Biochemist: The target is a Streptomyces protein with an Fe2OG dioxygenase domain: MPSSTADLALEWRESAAGVFTTDSVPTNLTDRMQRVILDSPLWAPAPFGLRAQQSVDVTRRVQQHIPRTRMTDTMLELAEYVTHAVQQAGERLLTGGAASELCVLEYQHTRSGDSFPWHRDSSPERPRCFTMVLYLPYGELRGGATQFQLAESGEPDFEVTARQGRVMLFRSELRHRGQTVSSGDKYALVANFRLRT

The starting binder is a nanobody, numbered sequentially along its chain: QVQLVESGGGLVQAGGSLRLSCAASGYIDSYDYMGWFRQAPGKEREGVAAMDLEDGSTLYADSVKGRFTISRDKGKNTVYLQMDSLKPEDTATYYCAAFHIGSVFSDDSHWGQGTQVTVSS

Predicted structure:
Amino acid sequence: MPSSTADLALEWRESAAGVFTTDSVPTNLTDRMQRVILDSPLWAPAPFGLRAQQSVDVTRRVQQHIPRTRMTDTMLELAEYVTHAVQQAGERLLTGGAASELCVLEYQHTRSGDSFPWHRDSSPERPRCFTMVLYLPYGELRGGATQFQLAESGEPDFEVTARQGRVMLFRSELRHRGQTVSSGDKYALVANFRLRT
Amino acid sequence: QVQLVESGGGLVQAGGSLRLSCAASGYIDSYDYMGWFRQAPGKEREGVAAMDLEDGSTLYADSVKGRFTISRDKGKNTVYLQMDSLKPEDTATYYCAAFHIGSVFSDDSHWGQGTQVTVSS
Repeated sequence: MPSSTADLALEWRESAAGVFTTDSVPTNLTDRMQRVILDSPLWAPAPFGLRAQQSVDVTRRVQQHIPRTRMTDTMLELAEYVTHAVQQAGERLLTGGAASELCVLEYQHTRSGDSFPWHRDSSPERPRCFTMVLYLPYGELRGGATQFQLAESGEPDFEVTARQGRVMLFRSELRHRGQTVSSGDKYALVANFRLRT
Repeated sequence: QVQLVESGGGLVQAGGSLRLSCAASGYIDSYDYMGWFRQAPGKEREGVAAMDLEDGSTLYADSVKGRFTISRDKGKNTVYLQMDSLKPEDTATYYCAAFHIGSVFSDDSHWGQGTQVTVSS
């Protein structure tokens, strides 16, 4: 990689109102990120809800994660490199330039047969401005898209395919879910941001 | 702030039924879900049933599918858990919760005090 002073240049497109994607993250970077997380012993069941409780996910399966506090130095360095560039884009594209701060950073793993229920990342109780997902699937992934309800239709009306190296950046109040993974393994780097006080 | 109060627990014979109620005070429609969790002594708290507060769809743990039904009375701001065909392994403290899904560091969920369900064989 270039030195840590080199900014990652990304080309964004608005794929739906409030949803931006880029496929311009260099492959050698995303390949390295995938290698450092694949088969890591640091994967743990994602605590859902609170206080080291097991997931309160009633969808039958437990998502795994590596939260920031458990990352190796290499995992964290690579995650922060991408996240810094994405944060700059989110401030430009989604907050009109208002400063943000990172409040969640983790690697996630969704196994074949698993999904994630409909939700929003932002609420009055937990205000957030935008969310980043960098997809790092392993193997021939089928399913596992991030699905949105952008209109009041009651059904998914937009989705982002979990393509290797794709970054999705979206308004945290958008209603979304993880489509069931029908084959392969869905890995991702996820970050949430809130407005700086 | 939201407060949740459960009721309807008790002692019941195996094969019997109970209906739990969770009355919410305060605004809950900003939450993703409202649902029921249970915890037996020495075990971790586990999800039982949840209702998406936006579209009314329901989710169930595999161990209770076909036996338990979650429902909501929007006019009374109340969520119910109808529990049929109860088994001794359903014995637990049942908690109502209003919660967000999607963040592993969310500590903004609200929980009731719990109501005991004991199923005797």

Where is the site?

Structural biologist: On target loops, chiefly Pro47 to Ser55 and Phe116 to Arg126, with Arg175 alongside. Nothing here has been assayed; the structures and all effects on binding are model predictions.

Biochemist: Take S30L+Y33S+D52T. The binder's Ser30 touches target Pro124 and hydrogen-bonds to Glu125, Tyr33 bonds to the Trp118 backbone, and Asp52 forms a salt bridge with Arg175. Where does this variant land relative to the start?

Structural biologist: Far below it in predicted binding, with no reliable pose. Three polar interactions are disturbed together, so I can't blame any one mutation.

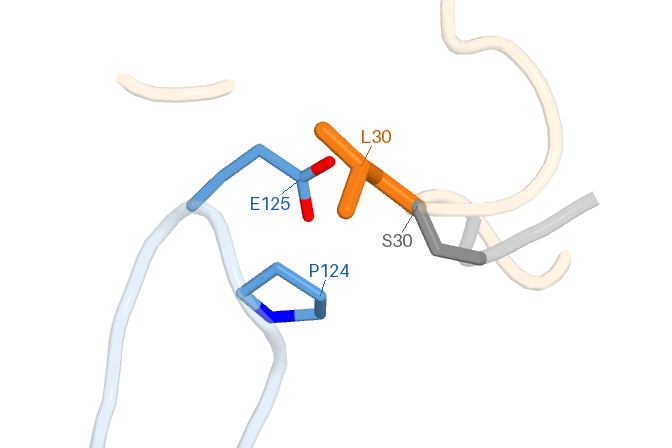
S30L near target Pro124 and Glu125, overlaid on the earlier pose, with the old side chain gray, the new one orange and the target blue. Only one of the repeated predictions is pictured each time, with dashes for its possible hydrogen bonds; the discussion ignores those that don't recur across predictions.

Biochemist: S30N+Y33F+D108E changes Ser30 and Tyr33 again, plus CDR3's Asp108, which lies against target Glu125. Is the target predicted to be bound less tightly?

Structural biologist: Yes, much less, and the placement is uncertain. Phenylalanine lacks the hydroxyl that could bond to Trp118, but that is only one possible cause.

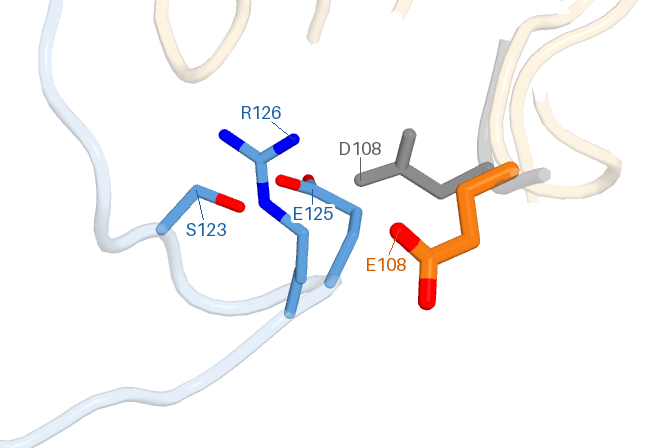
D108E overlaid on the earlier pose, with target Ser123, Glu125 and Arg126.

Biochemist: S30Y+D52F+L59K replaces the same serine, the aspartate paired with Arg175, and CDR2's Leu59, which touches target Val58. How does its predicted affinity compare?

Structural biologist: It falls far short of the start, without a trustworthy pose. The lost charge pair or the added bulk could be responsible.

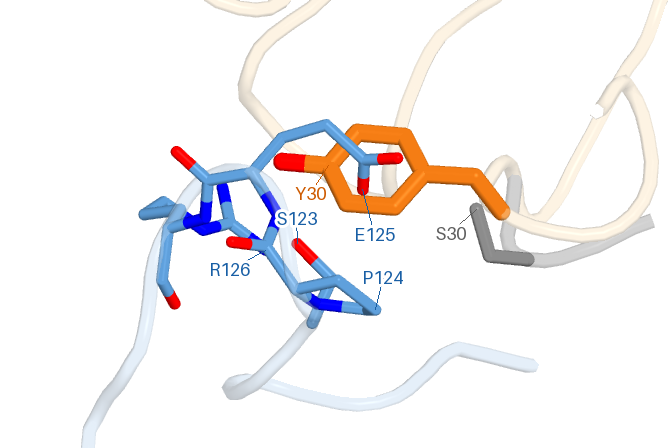
S30Y overlaid on the earlier pose, with target Ser123, Pro124, Glu125 and Arg126.

Biochemist: In D32H+E54Y+S103W, the binder's Asp32 rests on target His119, Glu54 forms salt bridges with Arg120 and Arg175, and Ser103 grazes Phe48 and Arg126. Is this variant worse at binding?

Structural biologist: Yes, it is predicted to be worse, and its pose is unresolved. Removing an acid from two arginines looks costly, though the other mutations may contribute.

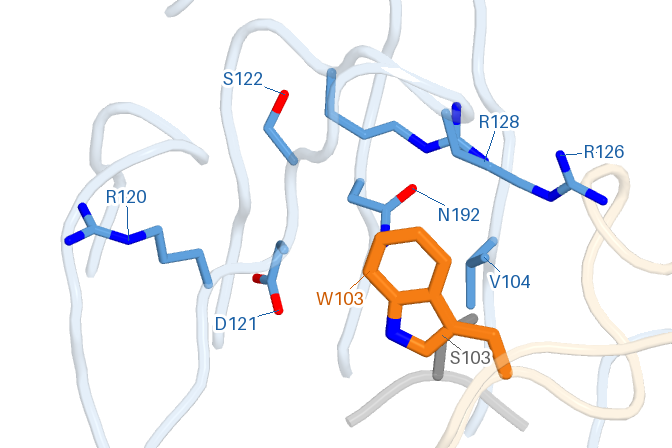
S103W with target Val104, Arg120, Asp121, Ser122, Arg126, Arg128 and Asn192.

Biochemist: S30D+Y31R+I101R changes Ser30, its neighbor Tyr31, which lies on target Glu125, and CDR3's Ile101, which nestles against Phe48, Phe116, Pro117 and His119. Gain, loss or wash?

Structural biologist: A large predicted loss, with no dependable pose. Three new charges arrive at once, and this variant can't separate their effects.

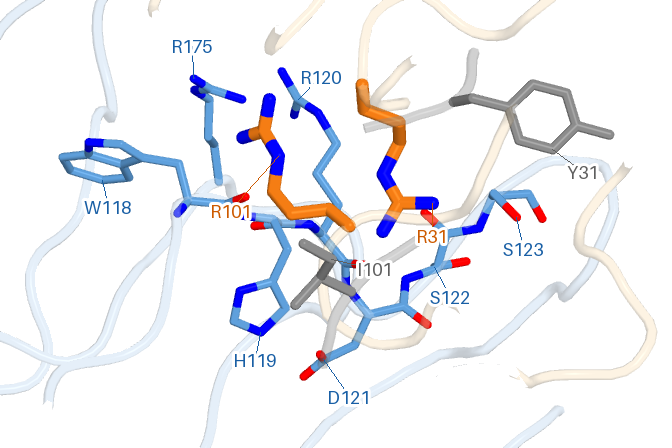
I101R and Y31R overlaid on the earlier pose, with target Trp118 through Ser123 and Arg175.

Biochemist: Where does I101R alone land, replacing only the isoleucine against those rings?

Structural biologist: Far below the start in the predictions, again with no convincing placement. This mutation is enough to do the damage, probably because a long, charged side chain suits that largely nonpolar patch poorly.

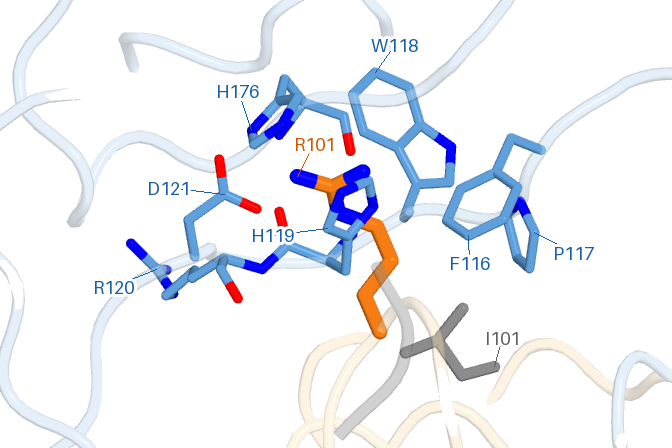
I101R overlaid on the earlier pose, with target Phe116 through Asp121 and His176.

Biochemist: D52E lengthens the CDR2 acid paired with target Arg175. Should we expect looser binding?

Structural biologist: Yes, looser binding is predicted, and the pose is uncertain. The charge is unchanged, so I infer that reach matters: an extra methylene may misplace the carboxylate.

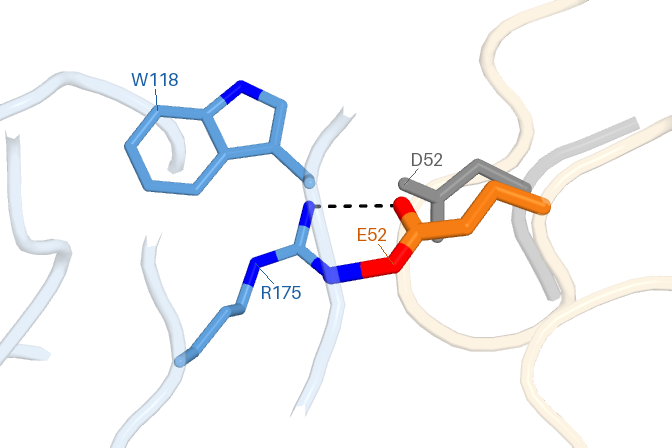
D52E with target Trp118 and Arg175.

Biochemist: G102N adds a side chain in CDR3, where Gly102 only brushes target Phe48 and Phe116. How does it compare?

Structural biologist: It outperforms the start in predicted affinity and becomes the working design. Asn102 packs against Phe116 and His119 and hydrogen-bonds to Asp121 and Arg126. An amide both donates and accepts hydrogen bonds, which likely suits this pair of opposite charges. The pose also shifts, bringing binder Leu59 onto target Leu50.

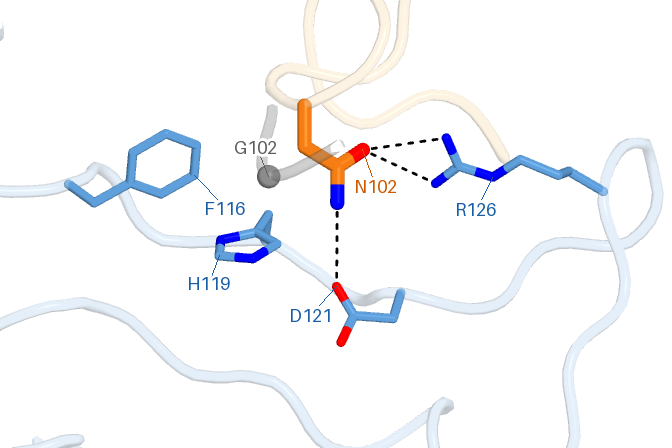
G102N with target Phe116, His119, Asp121 and Arg126.

Biochemist: Nearby, the binder's His100 hydrogen-bonds to target Ser123 and Glu125 and leans on Arg126. Is H100F worse at binding than the working design?

Structural biologist: No, they are predicted to be comparable, so His100 stays. Phenylalanine packs against all three residues without hydrogen bonds. Either those bonds add little, or the packing compensates.

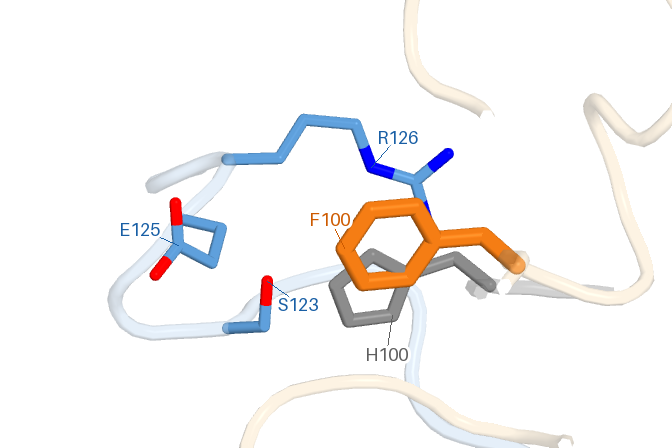
H100F with target Ser123, Glu125 and Arg126.

Biochemist: E54G removes the CDR2 side chain that bridges target Arg120 and Arg175. Gain, loss or wash?

Structural biologist: A heavy predicted loss, leaving no credible pose. Glycine gives up both salt bridges and the packing against Arg175, and may loosen the loop too.

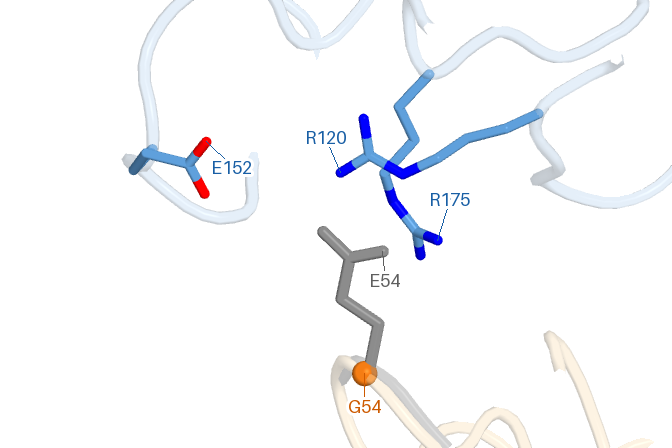
E54G overlaid on the earlier pose, with target Arg120, Glu152 and Arg175.

Biochemist: Its neighbor Asp55 also forms a salt bridge with target Arg175. Where does D55Q land?

Structural biologist: Above the working design in predicted binding, so it is carried forward. Gln55 packs against Arg175 and hydrogen-bonds to it, to Gln149 and to the Ser153 backbone. With two binder acids already on that arginine, a longer, neutral side chain may be more useful than a third. As the pose adjusts, binder Glu44 meets target Gln54, and Leu59 leaves Leu50.

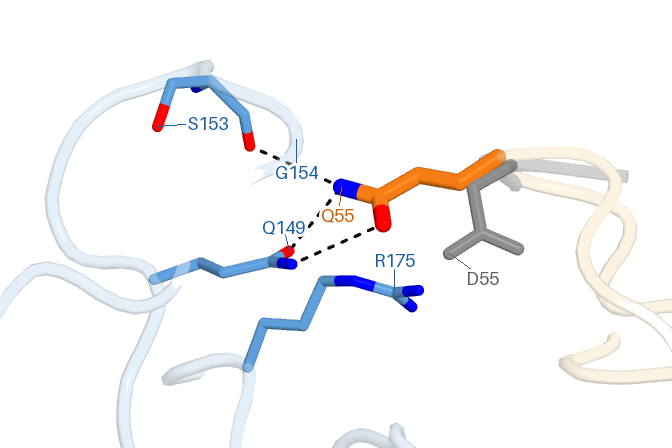
D55Q with target Gln149, Ser153, Gly154 and Arg175.

Biochemist: CDR3's Asp107 has no lasting contact with the target. Will D107G bind less tightly?

Structural biologist: No, about equally tightly by prediction, and the working design keeps Asp107. Glycine makes no steady contact either, which probably explains the tolerance. The pose moves and the Glu44 contact disappears without evident cost.

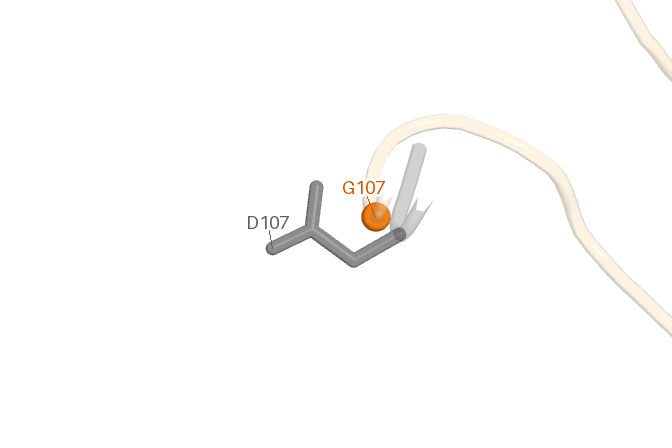
D107G, with no target residue close enough to draw.

Biochemist: In Y31H+D32Q+D108Y, the binder's Tyr31 and Asp108 both lie against target Glu125, while Asp32 now only skims His119 and Arg120. How does predicted affinity compare?

Structural biologist: It far exceeds that of the working design, and all three mutations are kept. His31 packs against Arg120, Ser123 and Pro124 and bonds to the Ser122 backbone. Tyr108 lies on Glu125 and Arg126, while Gln32 has no stable contact.

The pose shifts, bringing binder Tyr27 onto Glu125 and Asp29 onto Ser123 and Pro124. Ser30 loses its contacts, and His100 its bond to Glu125. Replacing an acid beside Glu125 may relieve repulsion, and His31 may fit the loop better, but neither mutation is isolated.

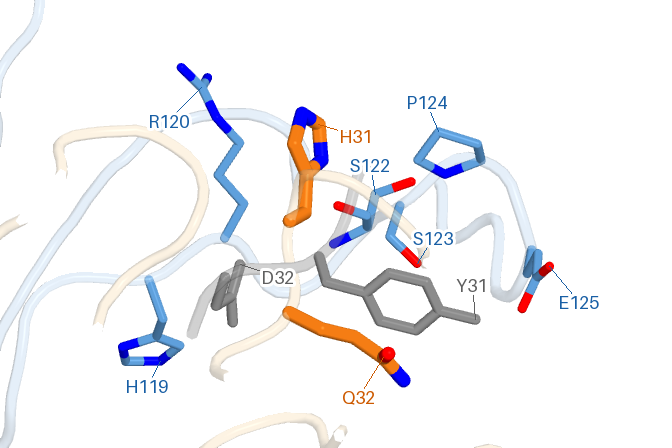
Y31H and D32Q with target His119, Arg120 and Ser122 through Glu125.

Biochemist: The binder's Glu54 still bridges Arg120 and Arg175, but also sits near the target's like-charged Glu152. Is E54Y alone worse at binding?

Structural biologist: Yes, far worse in the prediction. Tyr54 hydrogen-bonds to Glu152 and packs against Arg175, but both salt bridges are gone. The pose shifts, and binder Tyr27 and Asp29 leave Glu125, despite new contacts from Gln32, Phe37 and His100. Since glycine also fares badly here, the charge pairs probably outweigh any repulsion from Glu152.

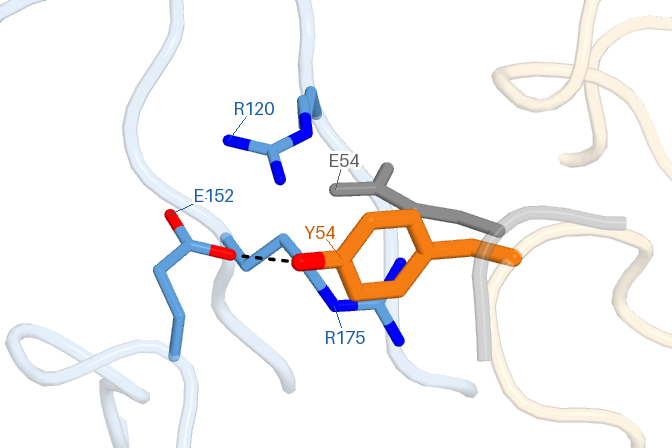
E54Y with target Arg120, Glu152 and Arg175.

Biochemist: Y27D replaces the CDR1 ring resting on target Glu125. Gain, loss or wash?

Structural biologist: A predicted loss. Asp27 holds no steady contact, and binder Asp29 loses its hold on Ser123, Pro124 and the Glu125 backbone, although Ser30 and Gln32 pick up contacts. Lost ring packing and an acid near Glu125 are both plausible causes.

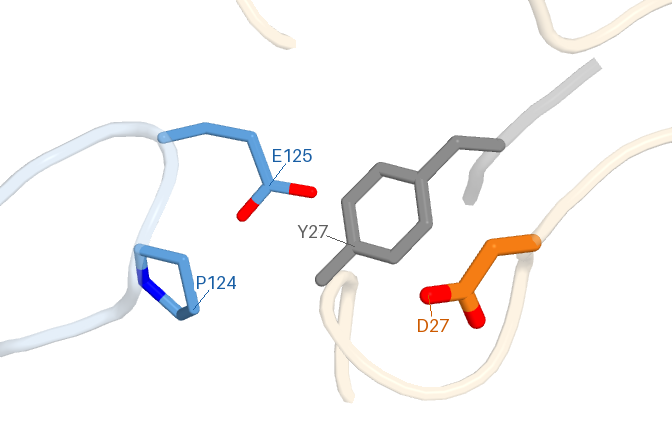
Y27D with target Pro124 and Glu125.

Biochemist: The binder's Ile101 now packs against target Gly49, Phe116, Pro117 and His119, with a backbone-to-backbone hydrogen bond to Gly49. Where does I101P land?

Structural biologist: Far below the working design in predicted binding. Proline keeps the other three contacts but loses Gly49, perhaps because it has no backbone NH and constrains the loop. In the shifted pose, binder Phe99 and Ser103 make new contacts, but Tyr27 and Asp29 leave Glu125. Being nonpolar apparently isn't enough here.

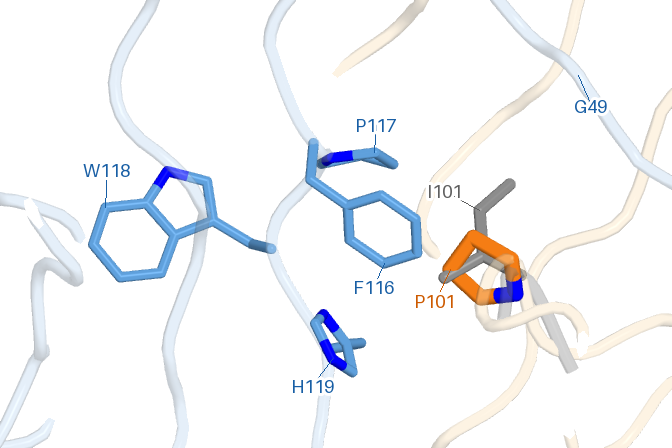
I101P with target Gly49 and Phe116 through His119.

Biochemist: Which design is best overall?

Structural biologist: The one carrying Y31H+D32Q+D55Q+G102N+D108Y, with a confidently modelled interface and far better predicted binding than the start: QVQLVESGGGLVQAGGSLRLSCAASGYIDSHQYMGWFRQAPGKEREGVAAMDLEQGSTLYADSVKGRFTISRDKGKNTVYLQMDSLKPEDTATYYCAAFHINSVFSDYSHWGQGTQVTVSS

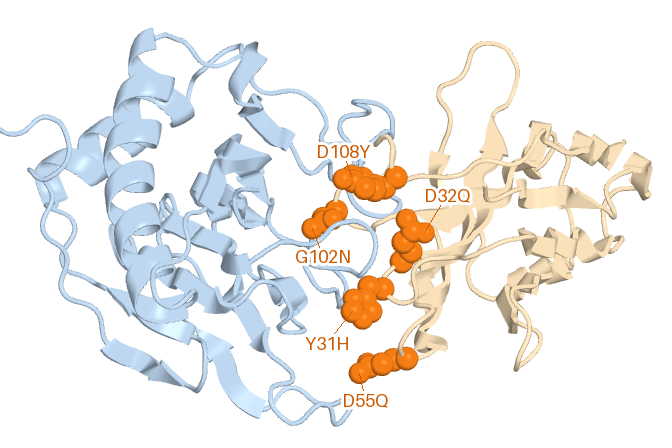
The whole final complex, with the target pale blue, the binder pale orange and side chains that differ from the start as orange spheres.

Biochemist: So what does this target want from a binder?

Structural biologist: In CDR2, the predictions favor a short aspartate at 52 for target Arg175, a glutamate at 54 spanning Arg120 and Arg175, and a neutral glutamine at 55 reaching Gln149.

In CDR3, they favor isoleucine at 101 against target Phe116, Pro117 and His119, with its backbone free to bond to Gly49, and asparagine at 102 for Asp121 and Arg126. Position 100 accepts histidine or phenylalanine, and 107 tolerates glycine.

Along the target's Arg120 to Arg126 stretch, they favor tyrosine at 27 and, as a set, His31, Gln32 and Tyr108. Tyr33 keeps its bond to the Trp118 backbone, though it is never changed alone.

They argue against lengthening the acid at 52, removing the one at 54, putting arginine or proline at 101, or placing aspartate at 27, beside the target's Glu125.